# Designing a nanobody against ClpS

Our target was the ATP-dependent Clp protease adapter protein ClpS, from Prevotellaceae.

Target sequence: MAQGQTAVKERQDLEIKKPKRYQVLLHNDDVTPMEFVVDILYTCFFKAAEESNAIMLKAHREGKASVGIYSYDVAKSKVEKARRKIDKAKYPLEFTIEPV

Starting nanobody, numbered sequentially along the chain: EVQLVESGGGLVQPGGSLRLSCAASGGTLSGYTMGWFRQAPGKEREFVAAIKWSDGSTAYADSVKGRFTISADNSKNTAYLQMNSLKPEDTAVYYCAKAKSFQILDWGQGTLVTVSS

Predicted structure:
């Protein structure tokens, strides 16, 4: 009774991989008011004022700064919420999602 | 202290073009981002376009993409806004701004653009 066991064996050795992580990046534009950027970072990404200032300074200095690291679905959800608020206010502020 | 002076506003028919200038005096624009904002009667001031002086990168409001072009001339310490295919909803006072680190540091006095038949 070897036939059934041989067929089952051929399907197995899937490699288990760690969940892929994504970073959200804030891009510098210099013109979006700091109060609005802080509001987005607080309401969408849960960053307090001190951390928000550090993120904005890094974005100014380096062109972009990491806001946080999330699963793709969480990053997408947070960025879409931020984009709706930004689009309503008509600012050029931009967030992107990149693999870590 | 830098002073920003806009010019080039006026009355134009729908479909027409205007070029706005923003000349800076009393300081350099090097290291800053220059922006154009506008305010229509009864509305809040809104972003139009920006250019980063160091690398020429630009951003535009969705309502003006493809119609407006921002540019910079370092030798004249001047930023420009070329406005094509103008519409009545573009009627506003246009303000030039100097910005850095998510902060507007200086505003111009504004120039009126009226788009009407």
């Amino acid at each position: 009774m070897a036939q059934g066991q041989t067929a089952v064996k051929e399907r197995q050795d899937l490699e288990i991989k760690k969940p892929k992580r994504y970073q959200v990046l804030l891009h510098n534009d210099d013109v979006t008011p700091m109060e609005f950027v802080v509001d987005i970072l607080y309401t969408c990404f849960f960053k307090a004022a001190e951390e928000s200032n550090a993120i904005m300074l890094k974005a100014h200095r380096e062109g972009k700064a990491s806001v946080g690291i999330y699963s793709y679905d969480v990053a997408k959800s947070k960025v879409e919420k931020a984009r709706r608020k930004i689009d309503k206010a008509k600012y050029p502020l931009e967030f992107t999602i990149e693999p870590v | 202290e830098v002073q920003l002076v806009e010019s080039g506003g006026g009355l134009v028919q729908p479909g027409g073009s205007l070029r706005l200038s923003c000349a800076a005096s009393g300081g350099t624009l090097s290291g800053y981002t220059m922006g154009w904002f506008r305010q229509a009667p009864g509305k809040e001031r809104e972003f139009v376009a920006a250019i980063k002086w160091s690398d020429g990168s630009t951003a535009y409001a969705d309502s003006v993409k493809g119609r407006f072009t921002i540019s910079a001339d370092n030798s004249k310490n001047t930023a420009y806004l070329q406005m094509n295919s103008l519409k009545p909803e573009d009627t506003a006072v246009y303000y030039c701004a100097k910005a850095k680190s998510f902060q507007i540091l200086d505003w111009g006095q504004g120039t009126l653009v009226t788009v009407s038949s």

However plausible they look, all the structures and binding effects here were computed, not measured.

## CDR1 and CDR3 around the target's Asp30

Let's begin in the binder's CDR1, where Thr33 lay against the target's Asp30 and hydrogen-bonded to it. Consider Thr33Ser, which tended to worsen predicted binding, so the starting design remained our baseline. Serine kept both interactions, so the contacts didn't explain the drop. Perhaps threonine's methyl group helped hold the hydroxyl in position.

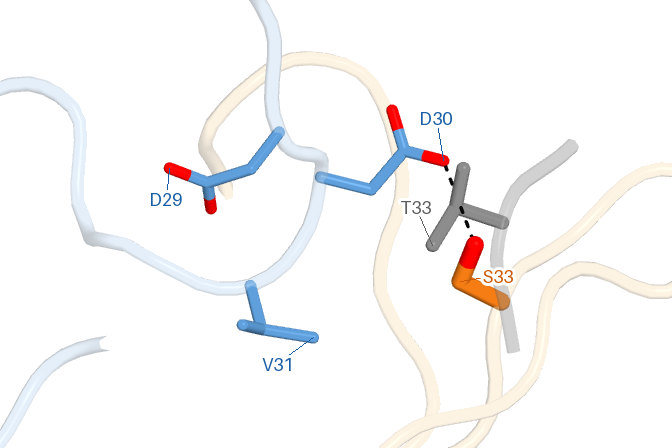
Thr33Ser beside target Asp29, Asp30 and Val31, with the old side chain in gray, the new one in orange and target residues in blue. In every panel, a dashed line is a polar contact in that particular model; only those that persist from model to model count as bonds in the text.

The next variant paired Ala99Phe with Leu105Asp in CDR3. Ala99 rested against the target's Asp30 and Val31, while Leu105 had no lasting contact with ClpS. With these swaps, the modelled complex seemed far more loosely bound. No reliable binding arrangement emerged. A bulky ring may have crowded the target's loop, though the new charge could also have hurt.

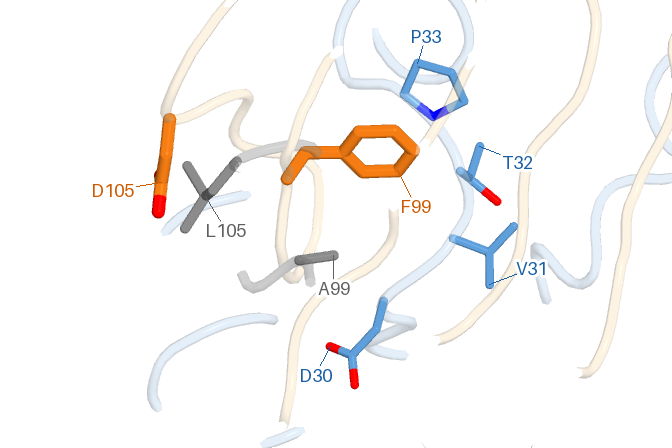
Ala99Phe and Leu105Asp, with target Asp30, Val31, Thr32 and Pro33.

Then came Lys100Asn and Phe102Glu. Lys100 leaned on the target's His60. Phe102 nestled among target Thr32, Met34, Val37 and Met56, and made main-chain hydrogen bonds with Asp30 and Met34. Carrying both swaps, the computed complex appeared far less stable than the baseline. The binder's position became uncertain. A carboxylate would probably suit that greasy pocket poorly, but two things had changed at once.

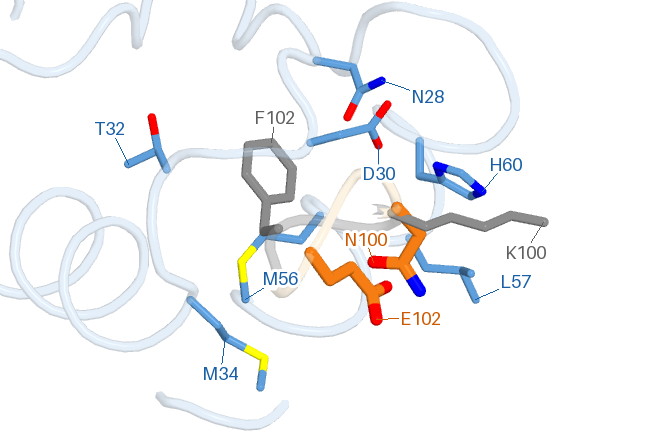
Phe102Glu and Lys100Asn laid onto the earlier design's pose, with target Asp30, Thr32, Met34, Met56 and His60.

Thr33Val and Gln103Glu altered two partners of the target's Asp30, which Gln103 held backbone to backbone. Seemingly, this variant's predicted affinity was far lower than the baseline's. It gave no dependable contacts to inspect. Valine lacks threonine's hydroxyl, and glutamate brings negative charge near an aspartate, so either could have been responsible.

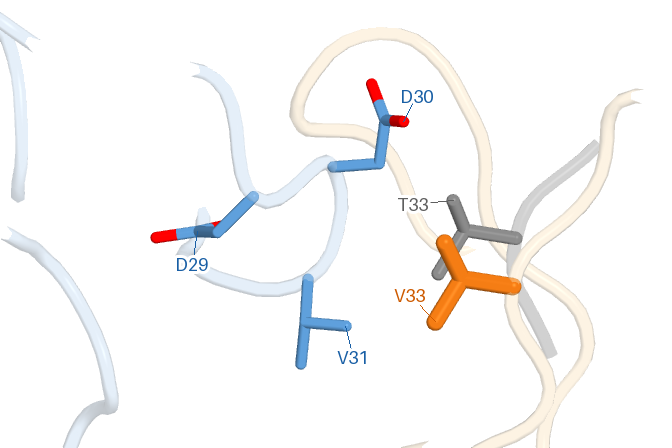
Thr33Val, shown with target Asp29, Asp30 and Val31.

Now consider Lys100Gln with Phe102Met, replacing the lysine on the target's His60 and the ring in its pocket. Together they tended to worsen predicted binding sharply. The nanobody could not be placed with confidence. Methionine is hydrophobic but flexible, and may have been a poor substitute for a flat ring, although the glutamine could equally have mattered.

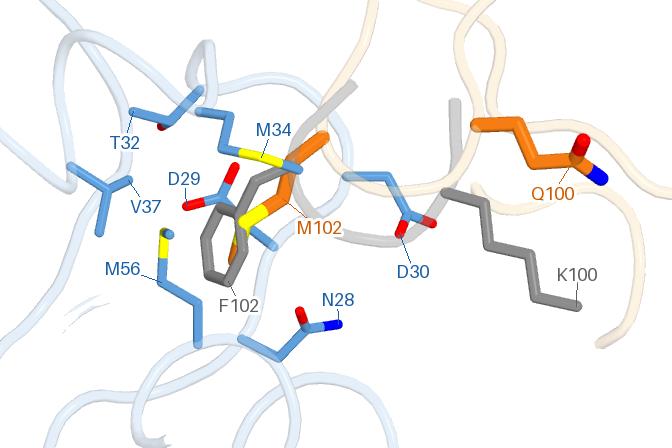
Phe102Met and Lys100Gln, with target Asp30, Thr32, Met34, Val37 and Met56.

Back in CDR1, Thr33Tyr exchanged the small hydrogen-bonding partner of target Asp30 for an aromatic one. With this swap, the modelled complex seemed much more loosely bound. Its geometry was unresolved. Tyrosine carries its hydroxyl much farther out, so it probably could not reproduce threonine's close fit.

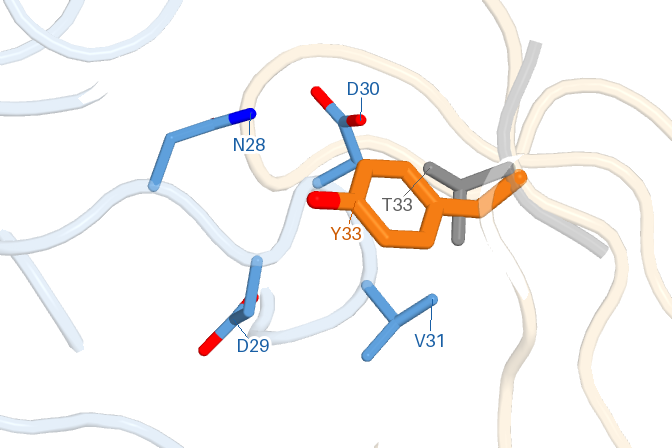
Thr33Tyr superimposed on the earlier design's pose, beside target Asn28, Asp29, Asp30 and Val31.

## CDR3 along the target's Val31, Met34 and His60

Phe102Leu changed the pocket residue, and alongside it Ile104Tyr changed a side chain resting on the target's Val31. Carrying this pair, the computed complex appeared much less stable than the baseline. There was no trustworthy picture of the new interface. Leucine may have underfilled the pocket, or tyrosine may have been too large beside that valine.

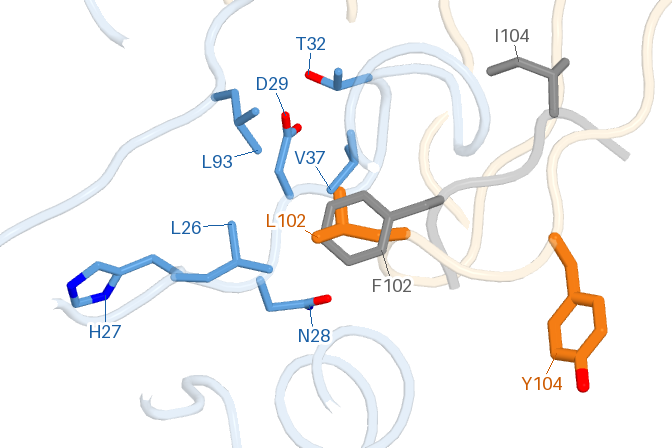
Phe102Leu and Ile104Tyr, with target residues including Asn28, Thr32, Val37 and Leu93.

Next, Lys100Asn appeared alone, shortening the side chain that lay along the target's His60. The variant's expected affinity was, seemingly, far below the baseline's. No clear docking remained, and asparagine may simply have offered the histidine too little surface. Because this swap was damaging by itself, we couldn't blame the earlier pair's result on Phe102Glu alone.

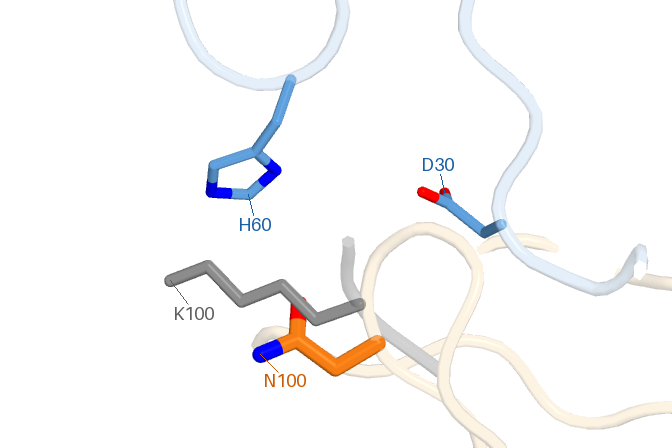
Lys100Asn, shown with target Asp30 and His60.

The binder's Ala59, in CDR2, only grazed the target's Pro92, whereas Phe102 sat in the hydrophobic pocket. Consider Ala59Gly with Phe102Lys, which tended to weaken predicted binding greatly. The model settled on no convincing arrangement. Putting a charge among methionines and valine seemed the likelier problem, though glycine might also have loosened CDR2.

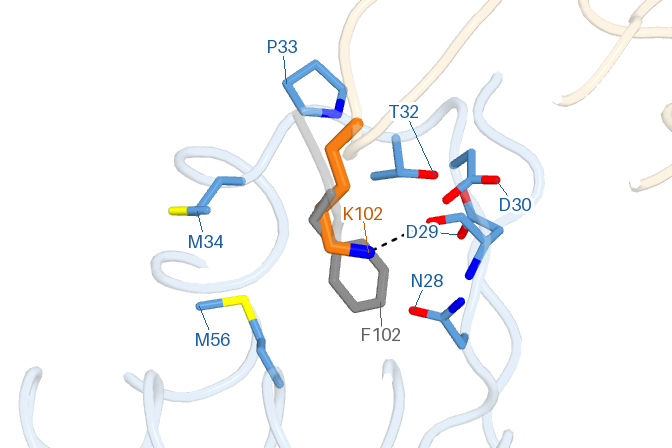
Phe102Lys, with target Asn28, Asp30, Thr32, Met34 and Met56.

Phe102Lys returned with Ile104Val, which trimmed the side chain touching the target's Val31. With these two swaps, the modelled complex seemed far more weakly held than the baseline. Its contacts were too uncertain to read. The shared lysine drew suspicion, though it was never tested alone.

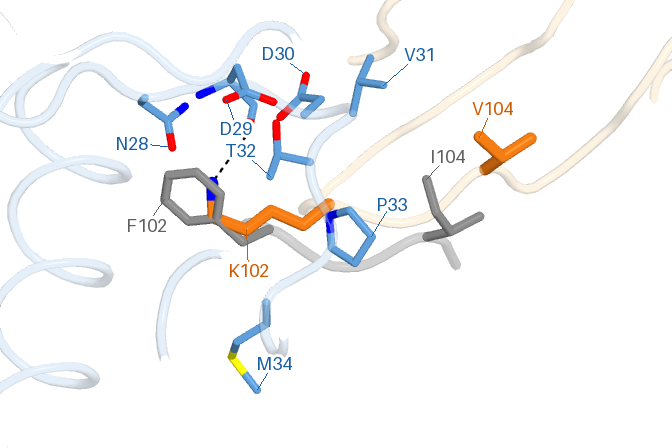
Phe102Lys and Ile104Val, with the target stretch from Asn28 to Met34.

Ala99Val added bulk against the target's Asp30 and Val31, while Phe102Thr put a small polar residue in place of the pocket's ring. Carrying both, the computed complex appeared far less stable than the baseline, which was still our starting design. No binding mode stood out. Crowding at one position and a cavity at the other were both plausible.

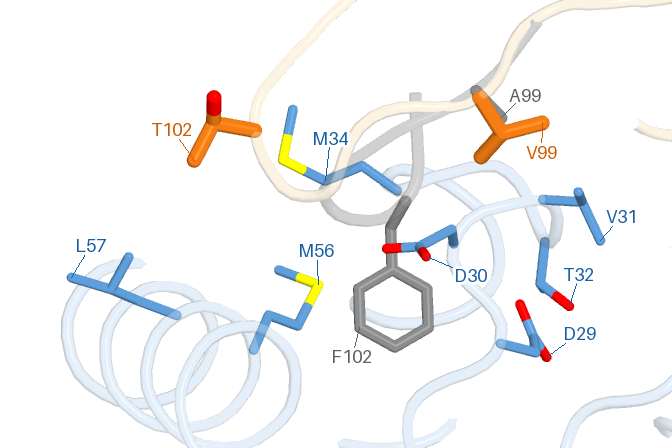
Phe102Thr and Ala99Val laid onto the earlier design's pose, with target Asp30, Val31, Thr32, Met34 and Met56.

## Beside the target's His60

Ser101Gln changed a CDR3 residue that touched the target's His60 and hydrogen-bonded to it, while its backbone bonded to target Asp30. Seemingly, this variant's predicted affinity was higher, and it became the baseline. Glutamine kept the backbone bond and the contact with His60, but lost the hydrogen bond to that histidine. Elsewhere, the binder's framework Glu46 now pressed against its salt-bridge partner, target Lys90. A longer side chain may have covered the helix better, though the contacts didn't establish that.

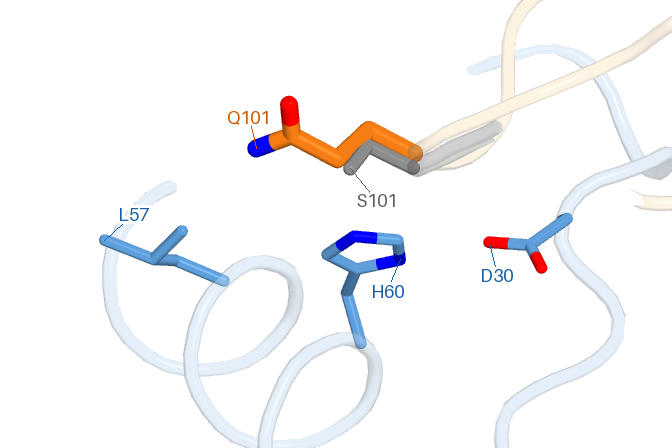
Ser101Gln, with target Asp30, Leu57 and His60.

On that new baseline, consider Lys100His, another replacement for the lysine leaning on target His60. It tended to leave predicted binding about where it was, and was not kept. The new histidine still lay against His60, suggesting that a ring could stand in for lysine's long chain and that a full positive charge wasn't essential.

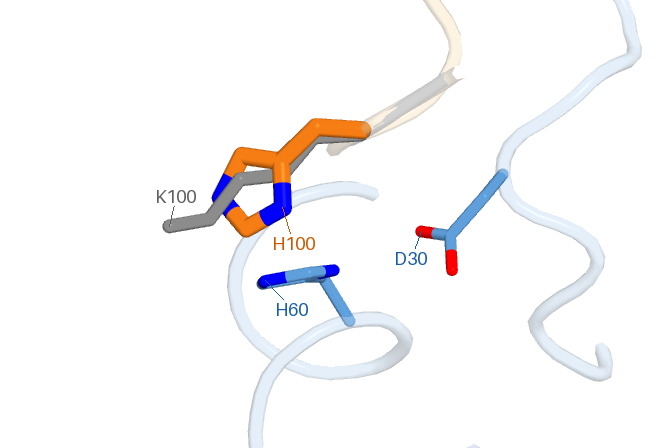
Lys100His, beside target Asp30 and His60.

Lys100Tyr exchanged the same lysine, still resting on target His60, for a phenol ring. With this swap, the modelled complex seemed more tightly bound, so Tyr100 joined Gln101 in the baseline. The contact partner stayed the same. Tyrosine plausibly offered it a broader surface, which would fit asparagine doing poorly and lysine and histidine falling in between.

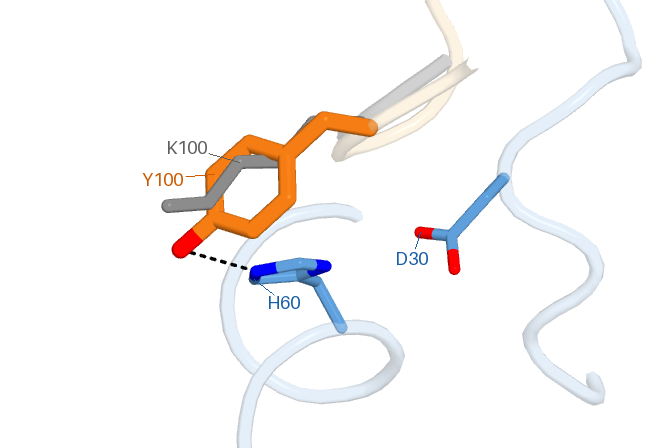
Lys100Tyr, beside target Asp30 and His60.

## Around the target's Val31 loop and Leu57 helix

In CDR2, Ala50Pro replaced a residue that just brushed the target's Val31. Carrying the proline, the computed complex appeared far less stable than the baseline, and the swap was dropped. Pro50 made no consistent target contact, and the binder's framework Phe47 lost its contact with Val31. Proline restricts the backbone and lacks an amide hydrogen, so it may have distorted the strand supporting both binder residues.

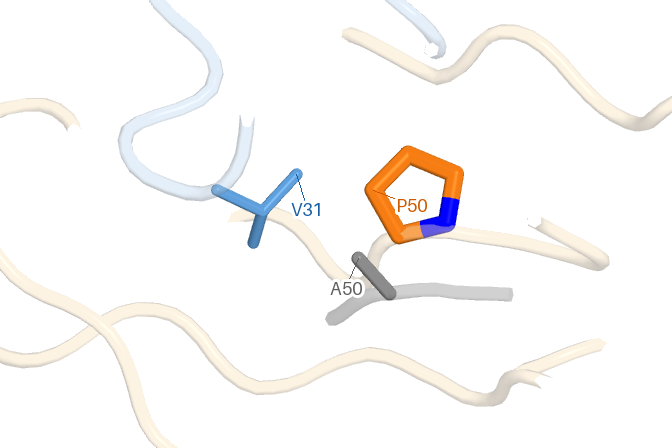
Ala50Pro, shown with target Val31.

Thr33Ser then came with Gln101Ser. Both old residues hydrogen-bonded to the target's Asp30, and Gln101 also touched its His60. Seemingly, the variant's expected affinity was lower, and the baseline stood. The serines kept those contacts, and the binder's Ala50 even settled against target Val31, so the contacts offered no clear explanation. The result did agree with the single swaps, where serine had been the weaker option at each position.

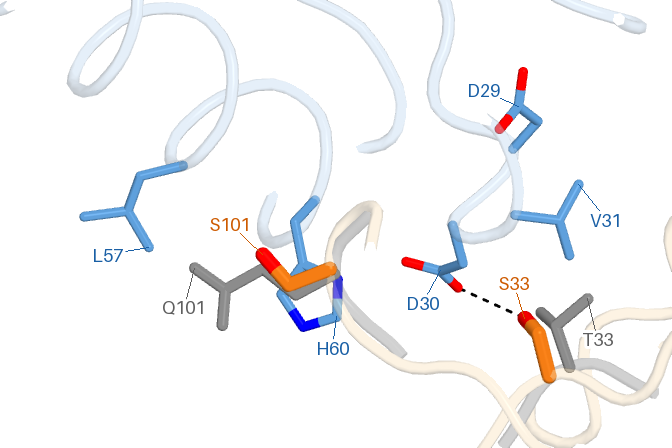
Gln101Ser and Thr33Ser, with target Asp29, Asp30, Val31, Leu57 and His60.

The binder's Gly31, in CDR1, had no regular contact with ClpS, while Gln101 lay against target His60 and bonded through its backbone to Asp30. Consider Gly31Asp with Gln101Phe, which tended to improve predicted binding. Both were kept. Phe101 preserved those interactions and also reached the target's Met34, Met56 and Leu57, whereas the binder's Asp31 found no steady partner. Covering that hydrophobic patch was a likely explanation, but no variant separated the two swaps.

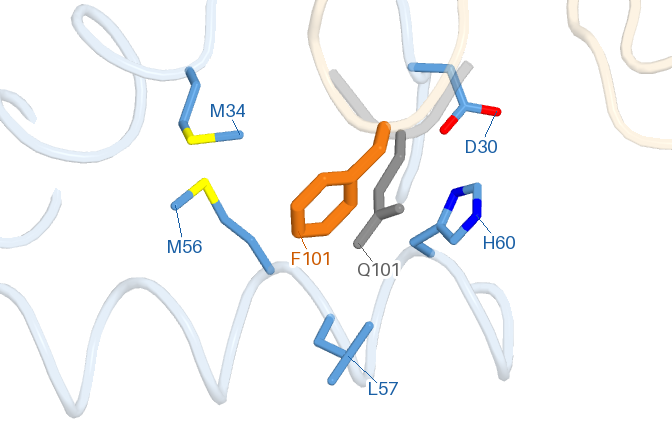
Gln101Phe, with target Asp30, Met34, Met56, Leu57 and His60.

## The interface as a whole

That variant was the best overall. It carried Gly31Asp, Lys100Tyr and Ser101Phe relative to the start, and was predicted to bind far better.

Final sequence: EVQLVESGGGLVQPGGSLRLSCAASGGTLSDYTMGWFRQAPGKEREFVAAIKWSDGSTAYADSVKGRFTISADNSKNTAYLQMNSLKPEDTAVYYCAKAYFFQILDWGQGTLVTVSS

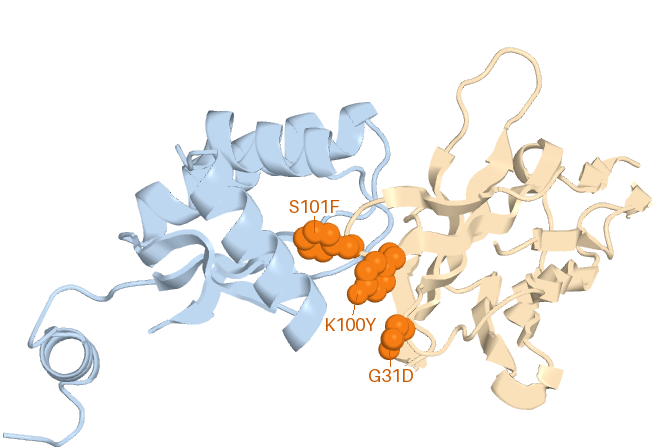
The whole final complex, with the target in pale blue, the binder in pale orange and the side chains that differ from the start as orange spheres.

So what did ClpS want from a binder? The predictions favored three consecutive aromatic residues in CDR3. In the final model, Tyr100 both touched and hydrogen-bonded to the target's His60, and Phe101 spread over the neighboring hydrophobic surface. Phe102 sat among target Asn28, Thr32, Met34, Val37 and Met56. Every variant replacing Phe102 fared far worse, although each carried a second swap.

Around those rings, the favored design held the target's Asp30 through hydrogen bonds from Thr33 and the backbone of binder residues 101 to 103. The binder's nonpolar Phe47, Ala99 and Ile104 surrounded target Val31, with Phe47 also reaching Pro92. Binder Glu46 formed a salt bridge with target Lys90, and binder Lys52 bonded to the backbone of target His60.

On the binder, the predictions argued against serine or tyrosine at 33, proline at 50 and asparagine at 100. Less directly, they discouraged extra bulk at 99 and charged or non-aromatic side chains at 102. They favored a close fit of small residues against the target's Asp30 loop, with broad aromatic side chains on the helices beside it.